# Fitting a nanobody to a thioredoxin surface

The site on this Planococcaceae thioredoxin posed a mixed chemical problem. Methionine, valine and isoleucine side chains, which tend to escape water, lay among threonines, serines, a glutamine and loop backbone, which need hydrogen-bond partners. A binder had to cover the greasy groups without stranding the polar ones. Every structure and outcome here came from a structural model, so the effects are plausible predictions that no experiment has checked.

Target sequence: MEEWSIDQWNKERTNTEQTALFVYTTMCGTCQVAEKMLAIIQTMRPNLRIGKINVQFASQLVEQYKIESVPCLLVEKQGNMEQKLYAFQSVPYLLEIFDKKTLT

Starting nanobody: QVQLQESGGGLVQAGGSLRLSCAASGYTLSGYNAGWYRQAPGKEREFVAAIMVSGFTIYADSVKGRFTISRDNAKNTVYLQMNSLKPEDTAVYYCAAQNHENPEERYWGQGTQVTVSS

Structure prediction before any mutation:
């Protein structure tokens, strides 16, 4: 999973139908577990654009998205905020979030 | 060379409260992310809570709503307020500091015992 800047996040979210950003810290063990789950998902969905950012460099995003904790997953579809997730319950649970259709 | 010293541990009955303190010496904590970890006998050390240089706080799910991390940069001290304590919270609690600009630079305290009786 590639480390993204805020600029890279904004480029990806405007150029991709579905984009996700994993917000983390190296201080929490649950962030490492969450990252492993997302790596499995990326193997199963290789075209899914997922990046990561250390929360210490993401204060602008914390304020913009009202991020309350890490690990946190921001999911956008067609440039619109779909979901802000804090509970990384299981790989099937996360897959359901990514496989969820946008009503058009 | 950040030196960290925990205090405030002890024996407390279930449902009770304790406040842990972590005093830093040799350097200011204002440039460091700070956290609390704990280790119960026979278990690996686990994350409890962290406070970033920015003031952003993070909690393990098992303590969210019961524990509060805070810092006082003027006193060069980090606190952990532990409320509604359970026997499962029994562990040695460790303070940690991580250099904001260099996350691999990390320091640990010696630990303080917290014992919660049923």
């Amino acid at each position: 999973m590639e480390e993204w800047s805020i600029d890279q996040w904004n480029k990806e979210r405007t150029n991709t139908e579905q984009t996700a950003l994993f917000v983390y810290t190296t201080m929490c063990g649950t962030c490492q577990v969450a990252e492993k789950m997302l790596a499995i998902i990326q193997t199963m969905r290789p075209n899914l654009r997922i990046g990561k950012i250390n929360v210490q460099f993401a204060s602008q995003l914390v304020e913009q998205y009202k991020i309350e904790s890490v690990p946190c997953l921001l999911v956008e579809k067609q440039g619109n905020m779909e979901q802000k997730l804090y509970a990384f319950q299981s790989v099937p649970y996360l897959l359901e979030i990514f496989d969820k259709k946008t009503l058009t | 060379q950040v030196q960290l010293q925990e205090s405030g541990g002890g024996l407390v009955q279930a449902g009770g409260s304790l406040r842990l303190s972590c005093a830093a010496s040799g350097y200011t904590l204002s440039g460091y992310n700070a956290g609390w970890y704990r280790q119960a006998p026979g278990k690996e050390r686990e994350f409890v809570a962290a406070i970033m240089v920015s003031g952003f706080t993070i909690y393990a799910d098992s303590v969210k709503g019961r524990f509060t991390i805070s810092r006082d940069n003027a006193k060069n001290t980090v606190y952990l307020q532990m409320n509604s304590l359970k026997p499962e919270d029994t562990a040695v609690y460790y303070c940690a500091a991580q250099n904001h600009e260099n996350p691999e630079e990390r320091y640990w305290g010696q630990g303080t015992q917290v014992t919660v009786s049923s």

Residues are numbered sequentially along each chain, without an antibody numbering scheme. In the starting design, the binder's Phe47, Ala50, Met52 and Gln98 surrounded the target's Met27, while its Tyr37 and Arg106 hydrogen-bonded to the backbone of the same target loop. Each candidate was made from the current lead, initially this design, and compared with it.

## Around the target's Met27 and Gln56

The first candidate combined N33H and I58M and was a far poorer predicted binder. The binder's Asn33, in CDR1, had hydrogen-bonded to the target's Gln56, and its Ile58, in CDR2, had rested against the target's Thr25 and Val70. With a bulkier ring at one position and a more flexible chain at the other, no reliable pose emerged. Neither mutation could be blamed individually.

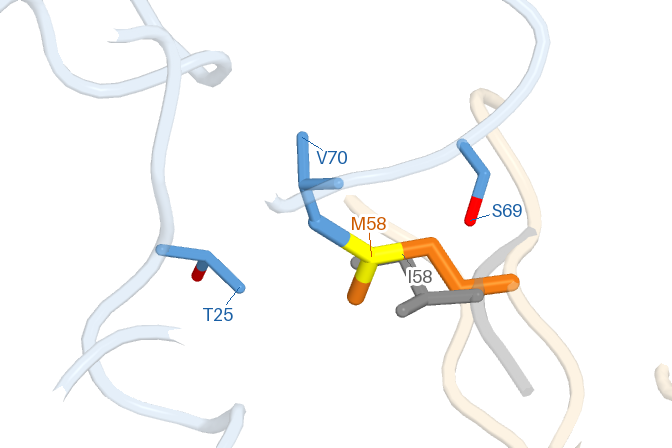
I58M beside the target's Thr25, Ser69 and Val70, with the old side chain gray, the new one orange and target residues blue. Dashes in these pictures mark polar contacts in a single prediction; the text follows the consensus of the predictions, so the two can differ.

A50K was strongly disfavored by the calculation. The binder's Ala50, in CDR2, had offered a small nonpolar surface to the target's Met27, and the lysine variant could not be placed with confidence. A long, charged chain probably found neither room nor enough water there.

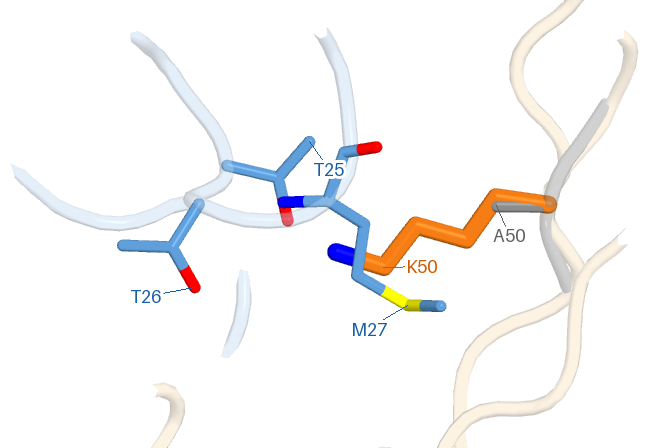
A50K laid onto the earlier pose, near the target's Thr25, Thr26 and Met27.

H100T, in CDR3, brought a predicted gain and became the current lead. The binder's His100 had both leaned on the target's Gln56 and hydrogen-bonded to it through the backbone. Thr100 kept only the backbone bond, which suggested that the ring was dispensable, although the contacts did not explain the improvement.

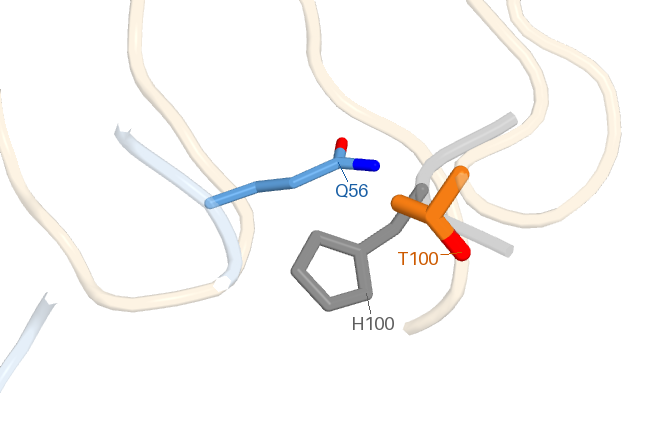
H100T next to the target's Gln56.

## Along CDR2 and CDR3

Paired in one candidate, S54L and I58K underperformed badly in silico, and no dependable complex formed. In CDR2, the binder's Ser54 had only grazed the target's Ser59, so leucine brought a greasy group to a polar spot. Lysine replaced the isoleucine covering the target's Thr25 and Val70 with a charged chain. Either mismatch could have been responsible.

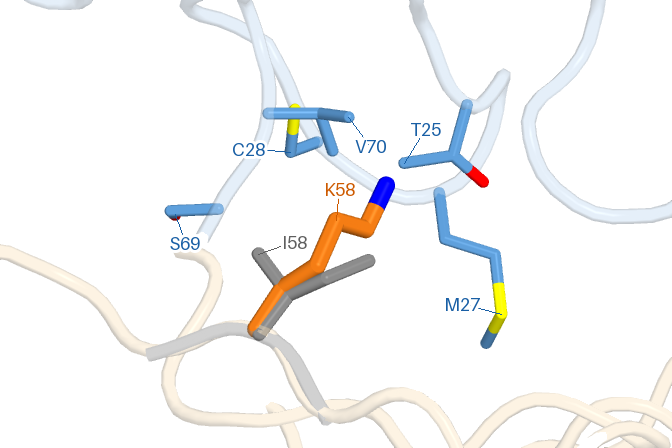
I58K laid onto the earlier pose, with the target's Thr25, Met27, Cys28, Ser69 and Val70.

A50I with T57K produced a large predicted loss. The binder's Ala50 had lain against the target's Met27, and its Thr57 had brushed the target's Glu68. Lysine might have attracted that glutamate, but the model found no convincing arrangement. Crowding at position 50 would fit both this result and A50K, though the second mutation left that uncertain.

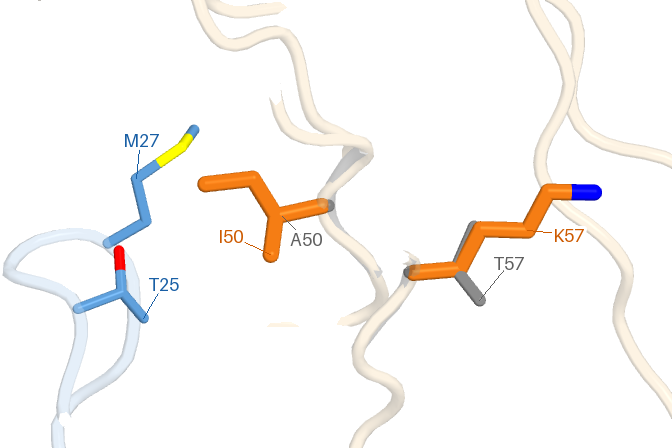
A50I and T57K laid onto the earlier pose, near the target's Thr25 and Met27.

The CDR3 mutations Q98K and T100D were together expected to hurt severely. The binder's Gln98 had hydrogen-bonded to the target's Thr26 while lying along Met27, and its Thr100 had made the backbone bond to the target's Gln56. The new pose was too uncertain to interpret. Placing charges against these neutral partners may have been costly, but the two effects could not be separated.

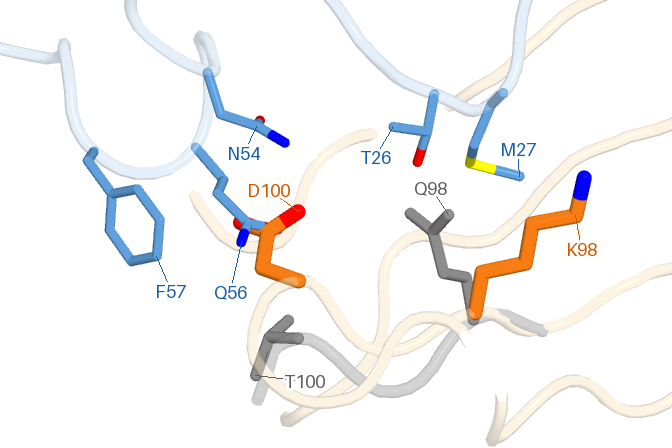
T100D and Q98K laid onto the earlier pose, with the target's Thr26, Met27, Asn54, Gln56 and Phe57.

## The hydrophobic patch and the CDR1 face

F56L made a much poorer predicted binder. The binder's Phe56, in CDR2, had nestled among the target's Val55, Val62, Ile67, Glu68, Ser69 and Val70, bridging a helix and a loop. Leucine preserved the hydrophobic character, yet the binder no longer docked reliably. The size and flat shape of the ring apparently mattered too.

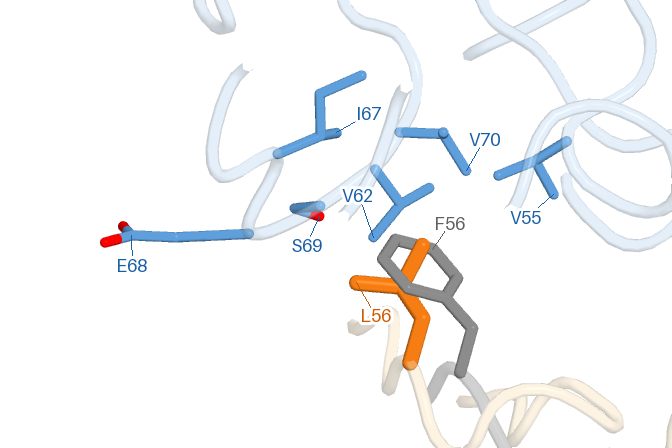
F56L among the target's Val55, Val62, Ile67, Glu68, Ser69 and Val70.

The calculation also weighed heavily against N33L, which left the pose unresolved. Leucine is roughly the shape of asparagine but has no polar side-chain atoms, so it could not replace the hydrogen bond from the binder's Asn33 to the target's Gln56. The position seemed to need a compact amide, a reading also consistent with the earlier histidine variant.

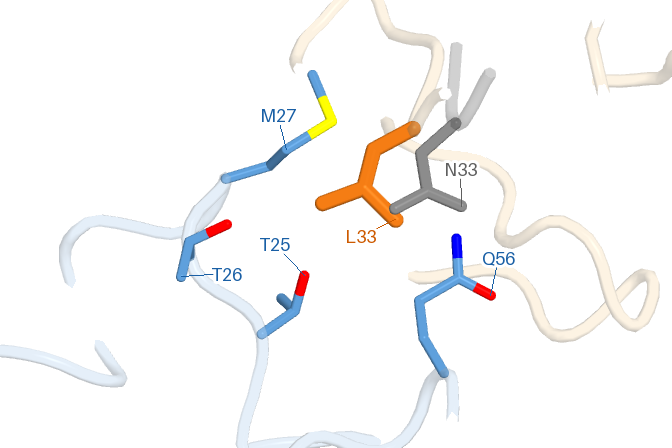
N33L near the target's Thr25, Thr26, Met27 and Gln56.

With F56W came another large predicted loss. Tryptophan kept an aromatic ring where the binder's Phe56 had met the patch around the target's Val55 and Val70, but gave no trustworthy complex. Since both a smaller and a larger side chain had fared badly, the patch appeared closely matched to phenylalanine.

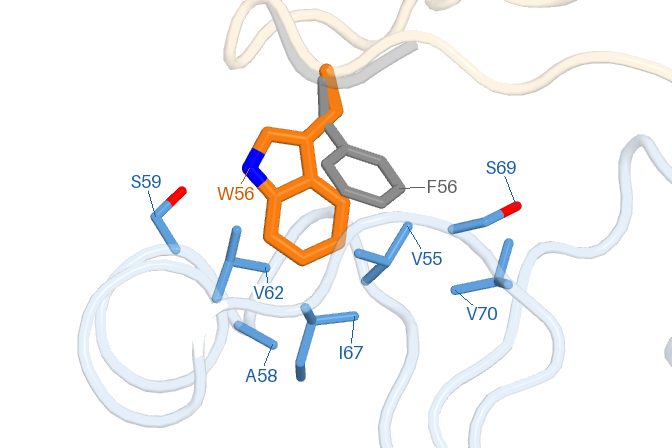
F56W laid onto the earlier pose, among the target's Val55, Ala58, Ser59, Val62, Ile67, Ser69 and Val70.

G35F, in CDR1, underperformed by a wide margin in silico. The binder's Gly35 had made only glancing contact with the target's Met27, and adding a ring left the model unable to settle on a pose. What looked like spare room may have been space that the methionine needed.

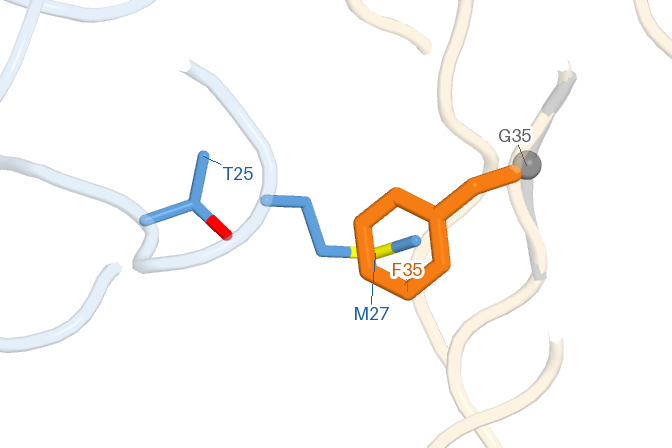
G35F laid onto the earlier pose, beside the target's Thr25 and Met27.

## The rim and the central contacts

T57Y was expected to hurt considerably. The binder's Tyr57 skimmed the target's Glu68 much as Thr57 had, so the contacts offered no explanation.

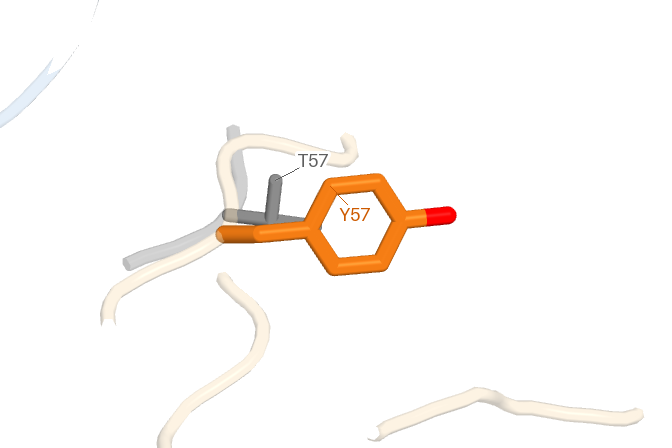
T57Y, with no target residue close enough to be drawn.

Q98T gave a far poorer predicted binder, with no well-defined placement. Threonine can form hydrogen bonds, but it is shorter than the binder's Gln98 and probably could not reach the target's Thr26 while also covering Met27. Together with the lysine variant, this pointed toward a side chain that was both long and neutral.

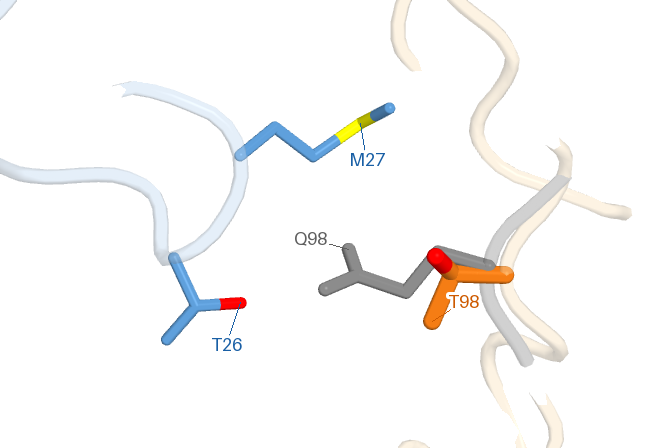
Q98T laid onto the earlier pose, near the target's Thr26 and Met27.

A candidate carrying N33Y and F56M was heavily disfavored by the calculation. It replaced both the binder's amide partner for the target's Gln56 and its ring in the hydrophobic patch, and no credible pose resulted. This agreed with the single mutations at both positions, without showing which change cost more.

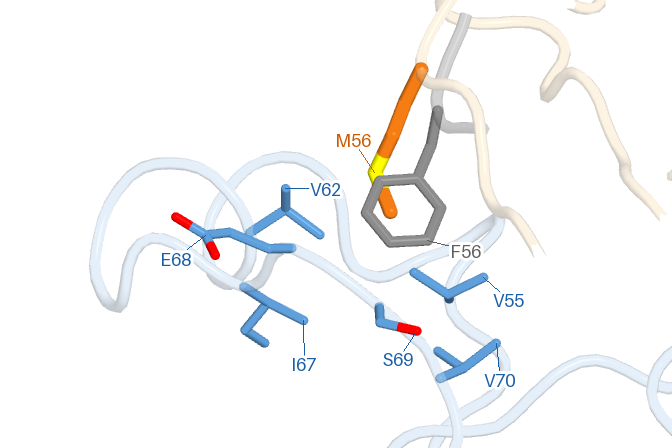
F56M among the target's Val55, Val62, Ile67, Glu68, Ser69 and Val70.

## CDR2 beside the target's helix

M52I outperformed the current lead in silico and replaced it, carrying H100T forward. In that lead, the binder's Met52 had rested on the target's Val55. Ile52 kept this contact and also met the target's Gln56, while the binder's Asn33 gained contact with the target's Met27. A shorter, branched and less flexible side chain may have let the surfaces fit more closely.

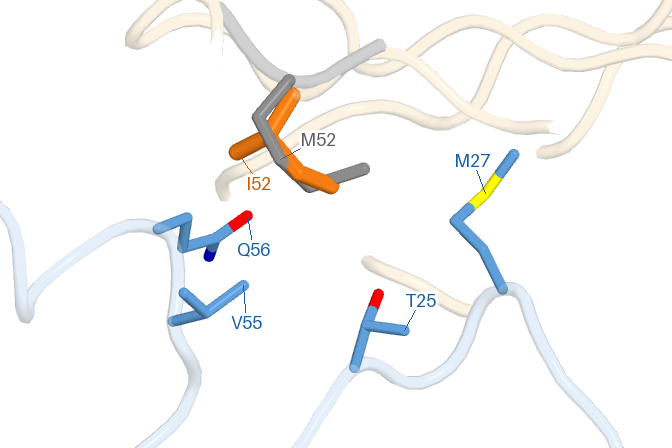
M52I with the target's Thr25, Met27, Val55 and Gln56.

T57G led to a predicted loss, though a milder one than T57Y. The binder's faint contact with the target's Glu68 persisted, so the contacts again left the result unexplained. Threonine, which favors extended backbone shapes, may have helped position the binder's neighboring Phe56 and Ile58 in a way the replacements did not.

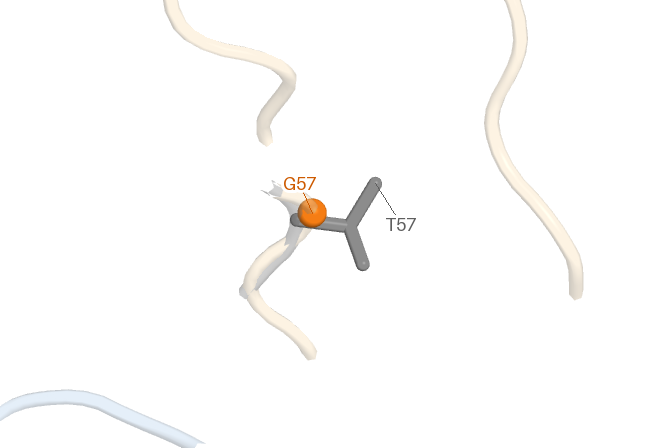
T57G, with no target residue near enough to be shown.

Y32S and S54N together gave a better predicted binder, which became the current lead. The binder's position 32, in CDR1, had no lasting target contact before or after. Where the binder's Ser54 had only grazed the target's Ser59, Asn54 hydrogen-bonded to that serine and to the backbone of the target's Val55, and lay against Gln56.

Elsewhere, the binder's Gln98 added a hydrogen bond to the backbone of the target's Thr26, and both Gln98 and the binder's Pro103 settled against that threonine. The binder's Tyr37 stopped packing against the target's Met27 but kept its hydrogen bond. The new amide was a plausible source of the gain, since it could serve polar partners that the earlier leucine could not, but S54N was never tested alone.

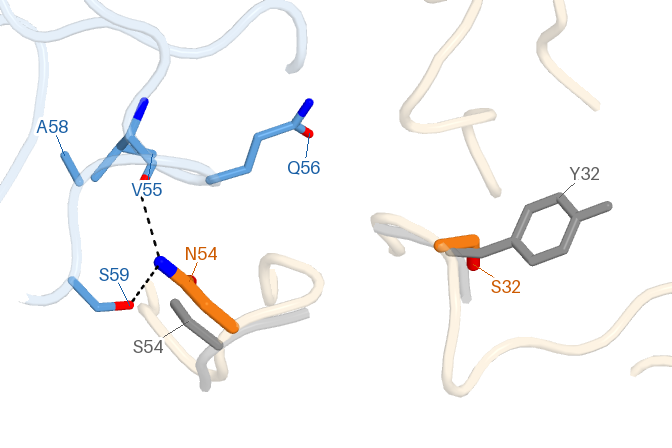
S54N and Y32S, with the target's Val55, Gln56, Ala58 and Ser59.

## The whole interface

The best design overall carried Y32S, M52I, S54N and H100T. It was a far better predicted binder than the starting nanobody, and its interface was modelled with confidence.

Final nanobody: QVQLQESGGGLVQAGGSLRLSCAASGYTLSGSNAGWYRQAPGKEREFVAAIIVNGFTIYADSVKGRFTISRDNAKNTVYLQMNSLKPEDTAVYYCAAQNTENPEERYWGQGTQVTVSS

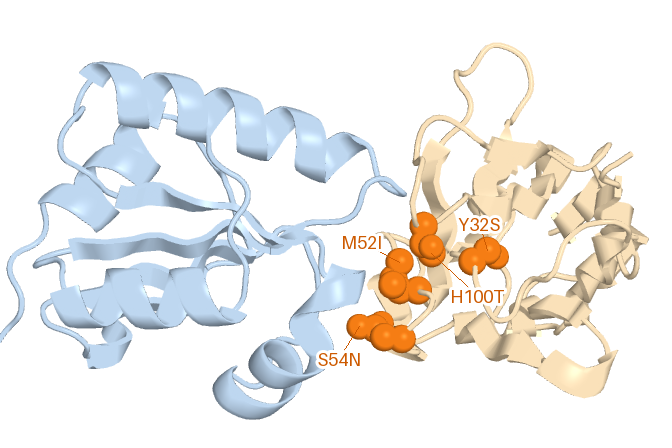
The final complex, with the target pale blue, the binder pale orange and side chains that differ from the start as orange spheres.

Around the target's Thr26, Met27 and Cys28, the predictions favored leaving space with the binder's Gly35 and Ala50 and supplying a long, neutral amide at Gln98. The binder's Phe47 provided nonpolar cover, and its Tyr37 and Arg106 bonded to the loop backbone, although those three were never varied.

At the target's hydrophobic patch, the calculation preferred phenylalanine at binder position 56, with branched isoleucines at 52 and, less certainly, 58. Along the target's Val55, Gln56 and Ser59, it favored small, neutral polar residues on the binder: Asn33, Thr100 and probably Asn54. The binder's Thr57 appeared worth keeping despite its slight contact.

The predictions argued against adding bulk or charge beside the target's Met27, replacing the binder's hydrogen-bonding amides with greasy or shorter groups, and resizing the ring in the hydrophobic patch.